The starting design is a 66-residue minibinder directed at a DUF4440 domain-containing protein from Actinomycetes. The target sequence may represent a single domain of that protein.

Target: MSVPTSAPVPARPGSSDGPGSPGSAGSLGAAAAAREARAALDAFLDALNSRSVPDWAKTLHYPHVRVHDGAVTVWETPEIYIENSTPEVGQLLATGWDHSGWERVDLVQTSPDQVHAQVRFARYDSEDKPLGSFESLYVLTRQDGRWGVLARIGFTA

Starting design: LSFKKVDLTKEELKEFVSILSKEFPGFTDNEIEEVLKFMASKYGDSPEDVLKAAAKILAEVEKEQQ

Co-folded model of the target and the binder:
């Protein structure tokens, strides 16, 4: 039985480069990230459509950031998000809103832990009549094994 | 009950829609009804609190629409 040691090994003559192991995880990680980010976008929209602001808050990461019309809003916690966003859902309903849908989702930058989605979504009334469509850039991140929406950057044309 | 959703009776809902329609004529009865139902599902205190919350929502939307 030999005692393991961690004694440093002297530099070898002709030491070479660090080998670059091709990361199969990089390619598979990006493909998995794209799938999971799309699922996170769908979960975000489904939760909004359910009108459960607590469920909607669970689809985000915090601090959650929104940029809209040149202003930045930050929600530090899910509890703050729920409190501030409940009136917004009420305001949507006052416009005749019933549900939203994705018209276009382009994952324009993808990494194993971060995805940027250029989106267009539409709002519909209860008869599926379009009320308007809106463009945005969503930042999705994987944190502690969960994908969620970290930021929403609205596009005011 | 420590908390419950406020179940507006059909009569209360009809009355509140009528009140809010007169105060906020720019909204349809259906829009007002949907706001009332949503606020009722979020407030457990009283029908009056639901009415006040709905009025506040409609006032804010009206202000933005000018």
């Amino acid at each position: 039985m030999s005692v393991p040691t961690s004694a440093p090994v002297p530099a070898r003559p002709g030491s070479s480069d660090g080998p670059g192991s091709p990361g199969s995880a990089g390619s598979l990680g990006a493909a998995a990230a794209a799938r999971e980010a799309r699922a996170a976008l769908d979960a975000f929209l489904d939760a909004l459509n359910s009108r459960s602001v607590p469920d909607w808050a669970k689809t985000l990461h915090y601090p959650h950031v929104r940029v809209h019309d040149g202003a930045v809003t930050v929600w530090e916690t899910p509890e703050i998000y729920i409190e501030n966003s409940t009136p917004e859902v009420g305001q949507l309903l006052a416009t005749g809103w019933d549900h939203s849908g994705w018209e276009r989702v382009d994952l324009v930058q993808t990494s194993p832990d971060q995805v940027h989605a250029q989106v267009r979504f539409a709002r519909y009334d209860s008869e599926d009549k379009p009320l308007g469509s809106f463009e945005s850039l969503y930042v999705l991140t994987r944190q502690d094994g969960r994908w969620g929406v970290l930021a929403r950057i609205g596009f005011t044309a | 009950l420590s908390f419950k959703k406020v179940d507006l009776t059909k009569e209360e809902l009809k009355e509140f829609v009528s009140i809010l329609s007169k105060e906020f004529p720019g909204f349809t009865d259906n829009e007002i009804e949907e706001v009332l139902k949503f606020m009722a599902s979020k407030y457990g205190d009283s029908p009056e609190d639901v009415l006040k919350a709905a009025a506040k929502i409609l006032a804010e939307v009206e202000k933005e629409q000018q």

Every structure and binding outcome here is a computer prediction, and none has been measured.

The binder sits with its second and third helices against a mostly helical patch of the target. On helix 2, F38 lies among target R51, T86, V89, G90 and L93, while V35 rests on target L93 and A94. Binder E34 forms a salt bridge with target R51, and binder E31 lies along target A94, T95 and G96. From a binder loop, F27 also reaches A94. On helix 3, I57 covers target P87, G90 and Q91, and V61 meets that same glutamine.

Each mutant is made from the incumbent, the best design so far, and compared with it.

## E31→Q

Q: Should we consider E31→Q a downgrade from the starting design?

A: No, it is a predicted upgrade. The glutamate on helix 2 touches target A94, T95 and G96, whereas the glutamine here touches only G96, so added contact does not explain the gain. The side chains are similar in size, which suggests that shedding the negative charge helps. This mutant becomes the incumbent.

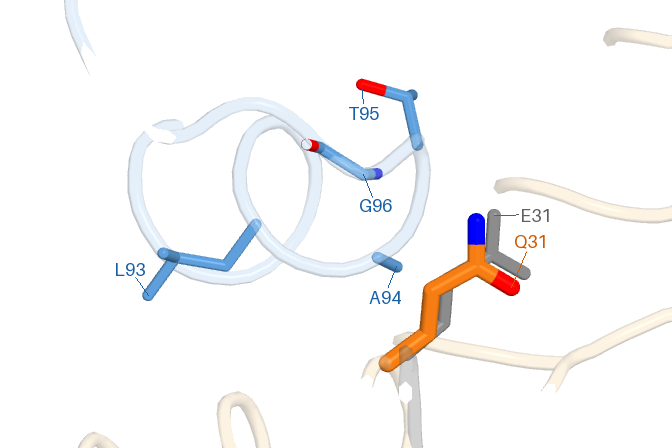
E31→Q, with the old side chain in gray, the new one in orange, and target L93, A94, T95 and G96 in blue. The close-ups each come from a single predicted structure, whose polar contacts are dashed; the description keeps to bonds found in a majority of the models.

## Q31→V

Q: Does Q31→V raise, lower or preserve binding to the target?

A: It preserves predicted binding. Contact shifts from target G96 to A94, whose methyl group is a reasonable partner for valine. A polar amide and a small hydrocarbon serve about equally, supporting the idea that being uncharged is what matters here. The incumbent keeps Q31.

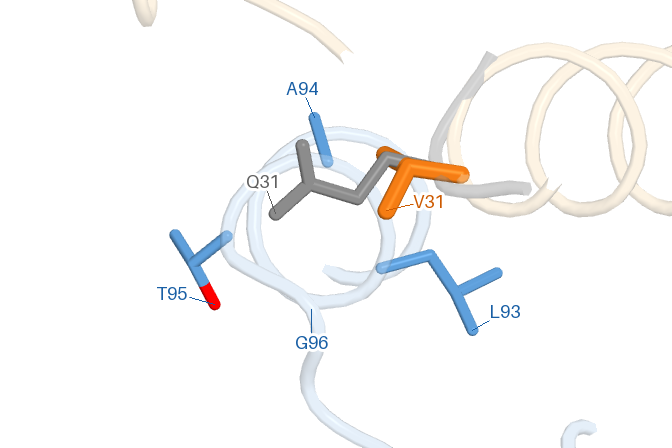
Q31→V beside target L93, A94, T95 and G96.

## F38→P

Q: Does F38→P make this a better binder?

A: No, it is predicted to make a far worse one. Phenylalanine spans target R51, T86, V89, G90 and L93, but with proline the binder cannot be placed reliably on the target. Proline removes the aromatic ring and lacks the backbone NH that a helix uses for hydrogen bonding, so both lost packing and a distorted helix 2 may contribute.

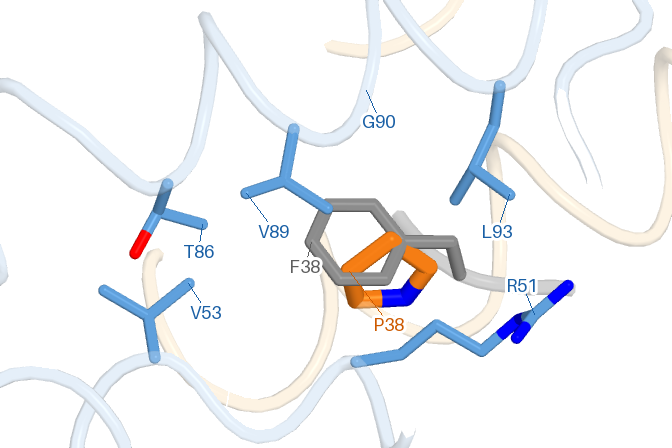
F38→P with target R51, V53, T86, V89, G90 and L93.

## K42→Q

Q: Is the K42→Q mutant a downgrade from the incumbent?

A: No, it is computed to be an upgrade. The lysine on helix 2 rests against target T86. Glutamine instead hydrogen-bonds to the backbone of target R51 and V53, and binder F38 gains contact with V53 too. An amide can both donate and accept hydrogen bonds, which probably suits this stretch of backbone. Q42 joins Q31 in the new incumbent.

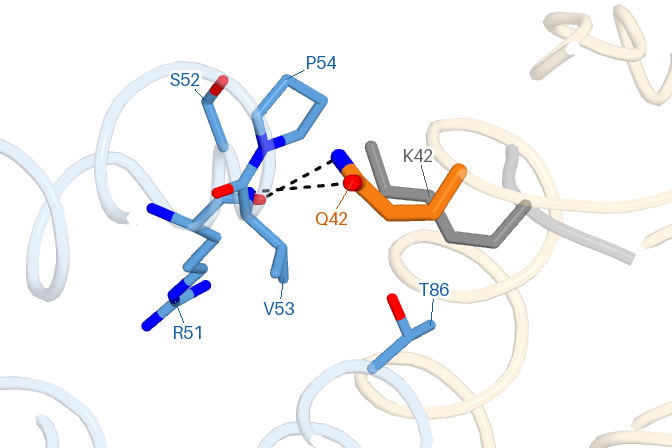
K42→Q near target R51, S52, V53, P54 and T86.

## E34→A

Q: Is binding raised, lowered or preserved by E34→A?

A: It is preserved in the prediction. The salt bridge from helix 2 to target R51 disappears, and alanine only grazes target L93. The charge pair apparently contributes little overall, as often happens where water competes for both partners. The incumbent stays as it is.

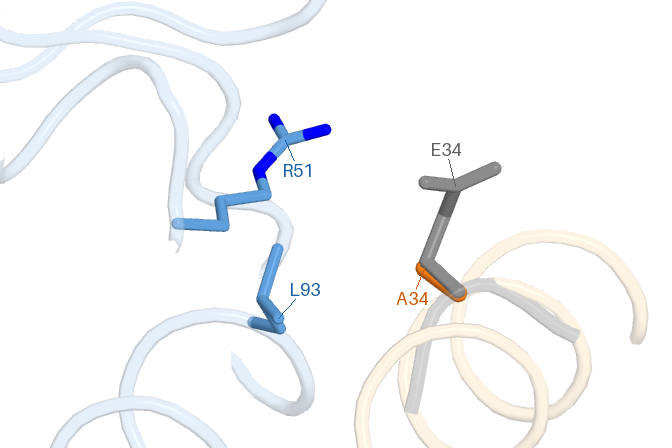
E34→A with target R51 and L93.

## F27→M

Q: Do we get a better binder from F27→M?

A: No, the prediction is a worse one. The phenylalanine in this binder loop sits against target A94, which methionine hardly reaches. Both are hydrophobic, so the loss suggests that a flat, rigid ring fills the space better than a flexible chain. F27 stays.

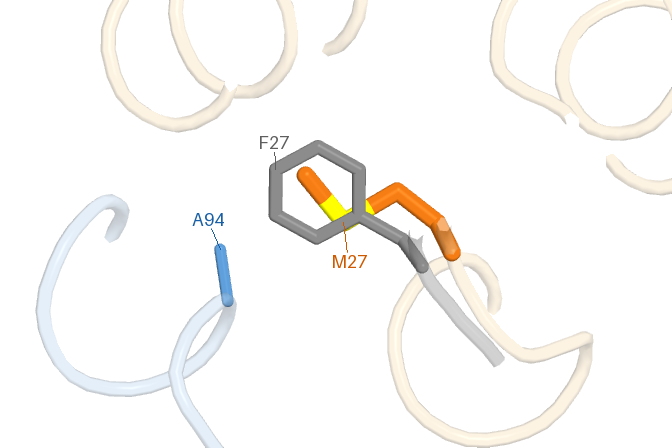
F27→M next to target A94.

## V61→T

Q: Should V61→T count as a step down from the incumbent?

A: No, it is modelled as essentially a lateral move. In the incumbent, this helix 3 valine contacts target Q91 and A94, while threonine keeps only A94. Threonine has nearly the same branched shape, with a hydroxyl replacing a methyl, which may be why it is tolerated. The substitution is not carried forward.

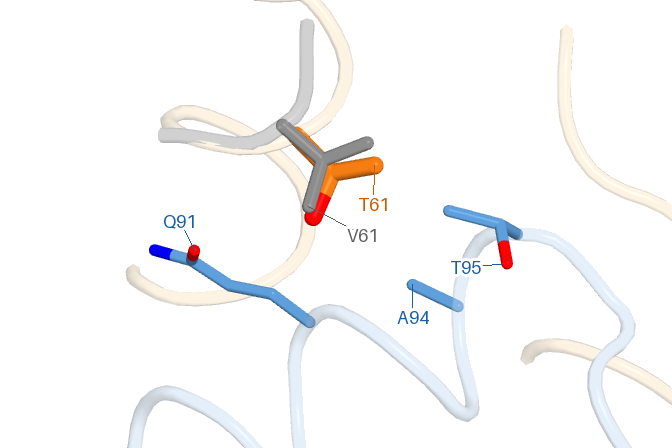
V61→T beside target Q91, A94 and T95.

## V61→L

Q: Does V61→L strengthen binding, weaken it or leave it alone?

A: It weakens predicted binding greatly. Leucine retains valine's contacts with target Q91 and A94 and adds T95, so the contacts alone do not explain the drop. Perhaps the longer side chain, branching farther from the backbone, keeps helix 3 from settling against the target. V61 is retained.

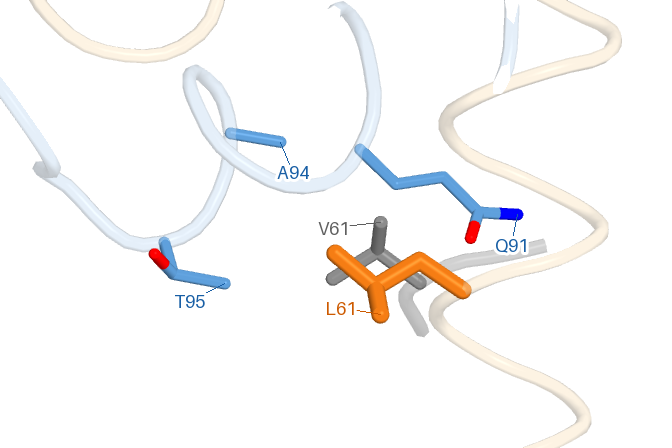
V61→L with target Q91, A94 and T95.

## F38→S

Q: Does F38→S improve this binder?

A: No, it is expected to bind far worse. The ring's broad contact with target R51, V53, T86, V89, G90 and L93 dwindles to faint touches on V89, G90 and L93. Small, polar serine presumably leaves this surface poorly covered. Binder E34 gains contact with target L93, and binder E60 hydrogen-bonds to target Q91, but these do not make up the loss.

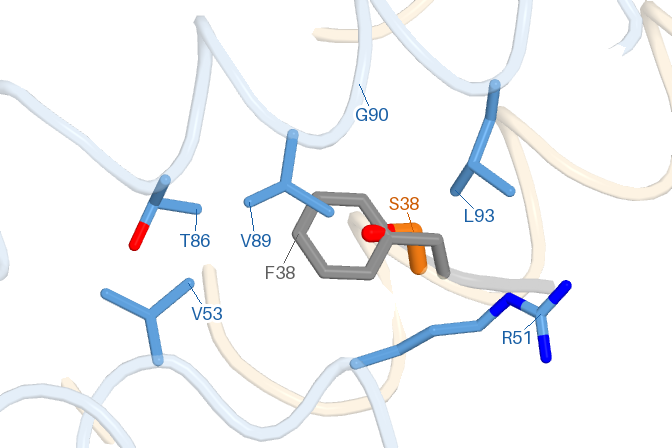
F38→S among target R51, V53, T86, V89, G90 and L93.

## E60→D

Q: Would we call E60→D a downgrade from the incumbent?

A: No, the predicted move is sideways. Glutamate on helix 3 only brushes target Q91, and aspartate does likewise. Shortening the side chain while keeping its charge seems to matter little so near the edge of the interface. The incumbent is unchanged.

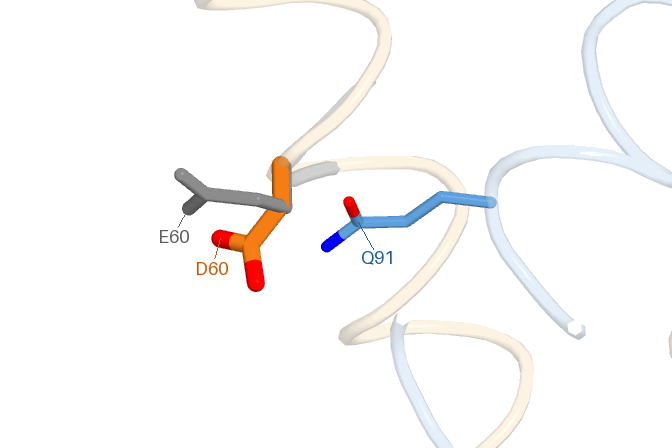
E60→D near target Q91.

## E60→I

Q: Will E60→I raise, lower or maintain binding?

A: It maintains computed binding. Isoleucine replaces the acid with a branched hydrocarbon, yet it has the same marginal contact with target Q91. Together with the aspartate mutant, this suggests that the target is fairly indifferent to the chemistry here. E60 remains.

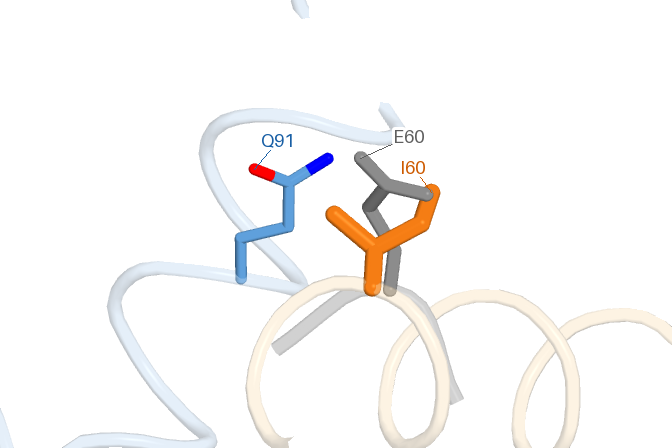
E60→I near target Q91.

## F3→Y

Q: Is the binder any better with F3→Y?

A: No, it is predicted to be about the same. Either ring, set in a loop near the binder's N terminus, leans on target I82. Tyrosine's hydroxyl picks up no hydrogen bond to the target, which is consistent with the lack of change. The incumbent keeps F3.

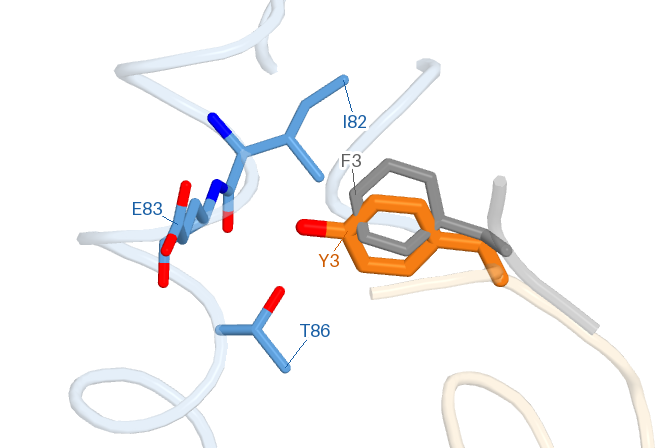
F3→Y with target I82, E83 and T86.

## I57→V

Q: Should the I57→V mutant be regarded as a downgrade?

A: No, it is roughly level with the incumbent in predicted binding. Valine is one carbon smaller but still reaches target P87, G90 and Q91 from helix 3. A compact, branched hydrophobe appears sufficient to cover this patch. With nothing gained, I57 stays.

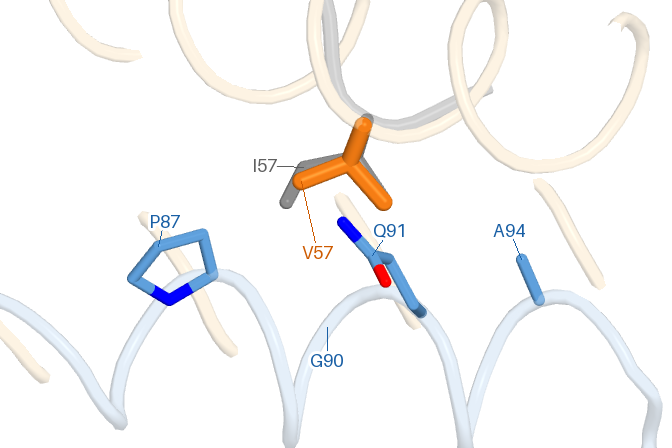
I57→V against target P87, G90, Q91 and A94.

## M39→F

Q: Does M39→F increase, decrease or preserve binding?

A: It preserves modelled binding. Methionine on helix 2 scarcely meets target T86, whereas phenylalanine lies against T86 and G90. Binder E60 also gains a hydrogen bond to target Q91. The contacts do not reveal why this fuller interface brings no benefit, and the substitution is left behind.

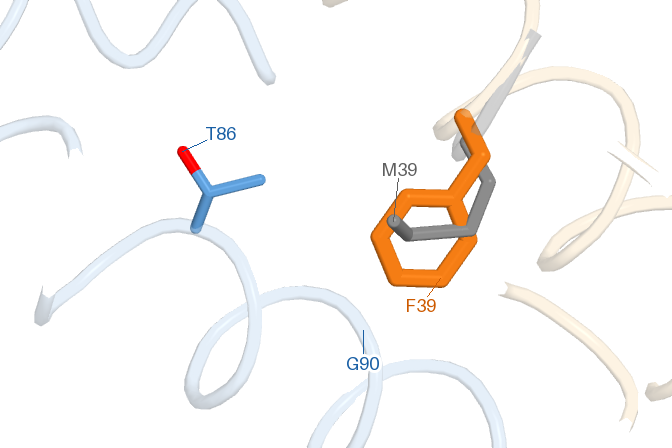
M39→F beside target T86 and G90.

## F3→I

Q: Does F3→I make for a better binder?

A: No, the prediction is essentially no different. Phenylalanine touches target I82, while isoleucine has no consistent contact with the target. Since keeping the contact with tyrosine and losing it with isoleucine come out alike, it appears dispensable. The incumbent stands.

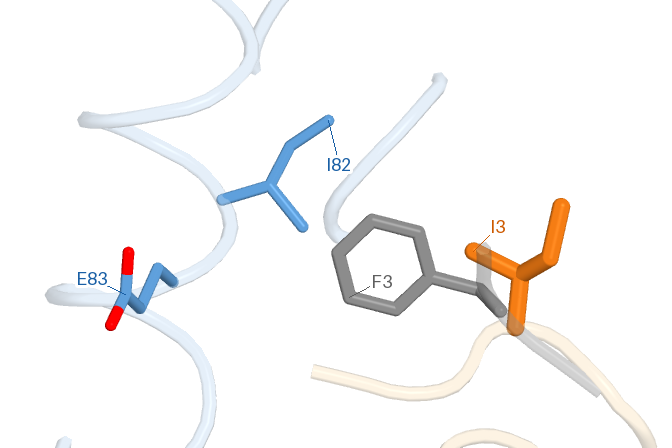
F3→I with target I82 and E83.

## F27→W

Q: Is F27→W a step down from the incumbent?

A: Yes, a large one in predicted binding. Phenylalanine fits against target A94, but the tryptophan mutant yields no dependable arrangement of the complex, so we cannot read its contacts. The larger ring system may not fit at this loop position. Taken with methionine, it suggests that both size and shape matter, and F27 is kept.

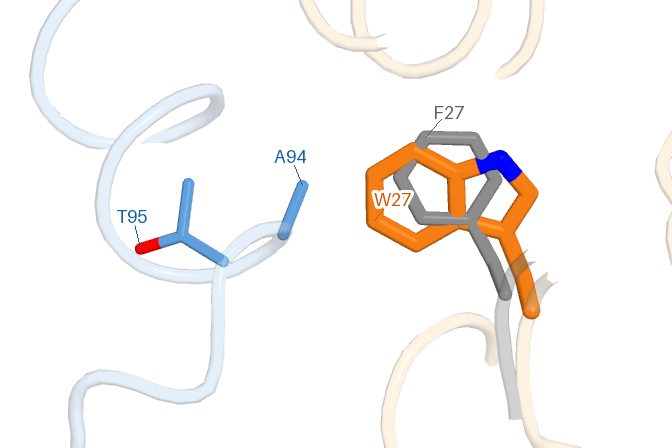
F27→W near target A94 and T95.

## V61→N

Q: Does binding rise, fall or hold with V61→N?

A: It is predicted to fall. Valine rests on target Q91 and A94. Asparagine keeps the A94 contact and hydrogen-bonds to the side chain and backbone of Q91, which also bonds to the backbone of binder I57. These bonds may not repay the cost of stripping water from polar groups. Like leucine, asparagine also lacks the branch at the beta carbon shared by valine and threonine, a shape this position seems to prefer. V61 stays.

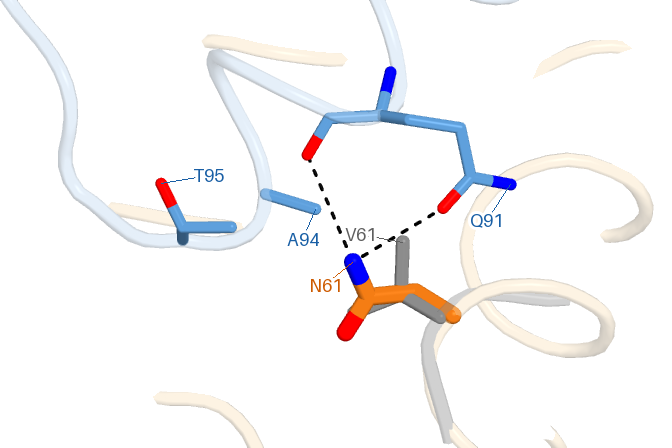
V61→N beside target Q91, A94 and T95.

## F38→E

Q: Does F38→E give us a better binder?

A: No, it is computed to give a worse one. Glutamate still touches target R51, V89 and L93 but loses V53, T86 and G90, and binder Q42 loses its hydrogen bond to the R51 backbone. Binder E34, M39 and Q42 gain contacts with target L93, P87 and P54, respectively. The predicted penalty is smaller than with serine or proline, perhaps because glutamate's longer chain replaces some of the ring's packing. F38 remains.

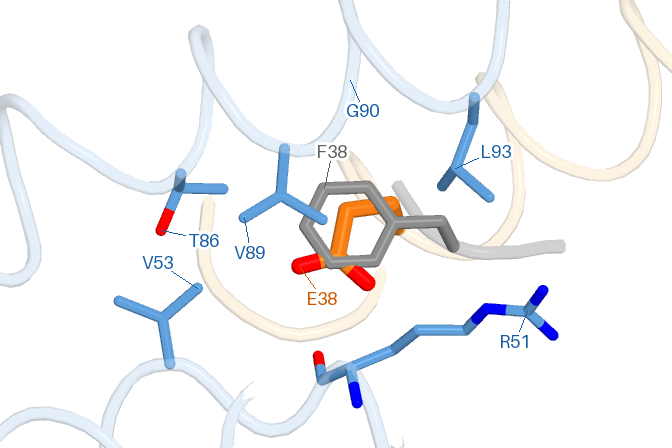
F38→E among target R51, V53, T86, V89, G90 and L93.

## The final design and what the target favors

The best design overall carries E31→Q and K42→Q, and its predicted binding is far better than that of the start.

Final design: LSFKKVDLTKEELKEFVSILSKEFPGFTDNQIEEVLKFMASQYGDSPEDVLKAAAKILAEVEKEQQ

Its interface is modelled with confidence. Binder Q42 hydrogen-bonds to the backbone of target R51 and V53. Binder Q31, seen earlier against target G96, here rests on target A94 and hydrogen-bonds to its backbone, so its exact placement is less certain.

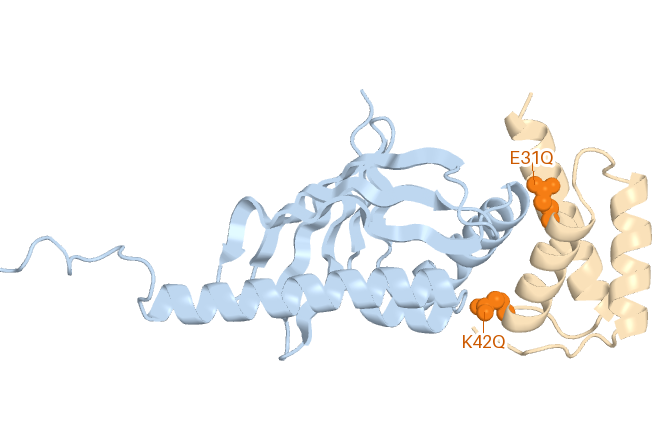
The whole final complex, with the target in pale blue, the binder in pale orange, and the side chains from E31→Q and K42→Q as orange spheres.

The predictions favor phenylalanine at binder position 38, spread across the target surface around V89, G90 and L93, and another at position 27 against target A94. They favor glutamine at 42 to pair with the target's backbone, and an uncharged residue such as glutamine or valine at 31. On helix 3, compact beta-branched side chains suit the interface: isoleucine or valine at 57, and valine or threonine at 61. Binder V35 also contacts the target, but no mutant tests its importance. Positions 3, 34, 39 and 60 tolerate the substitutions tried.

The predictions argue against proline, serine or glutamate at 38, methionine or tryptophan at 27, and leucine or asparagine at 61, as well as the original charged residues at 31 and 42. Extra contacts alone do not ensure a gain, and the target appears to prefer closely fitting nonpolar side chains flanked by neutral groups that can reach its backbone.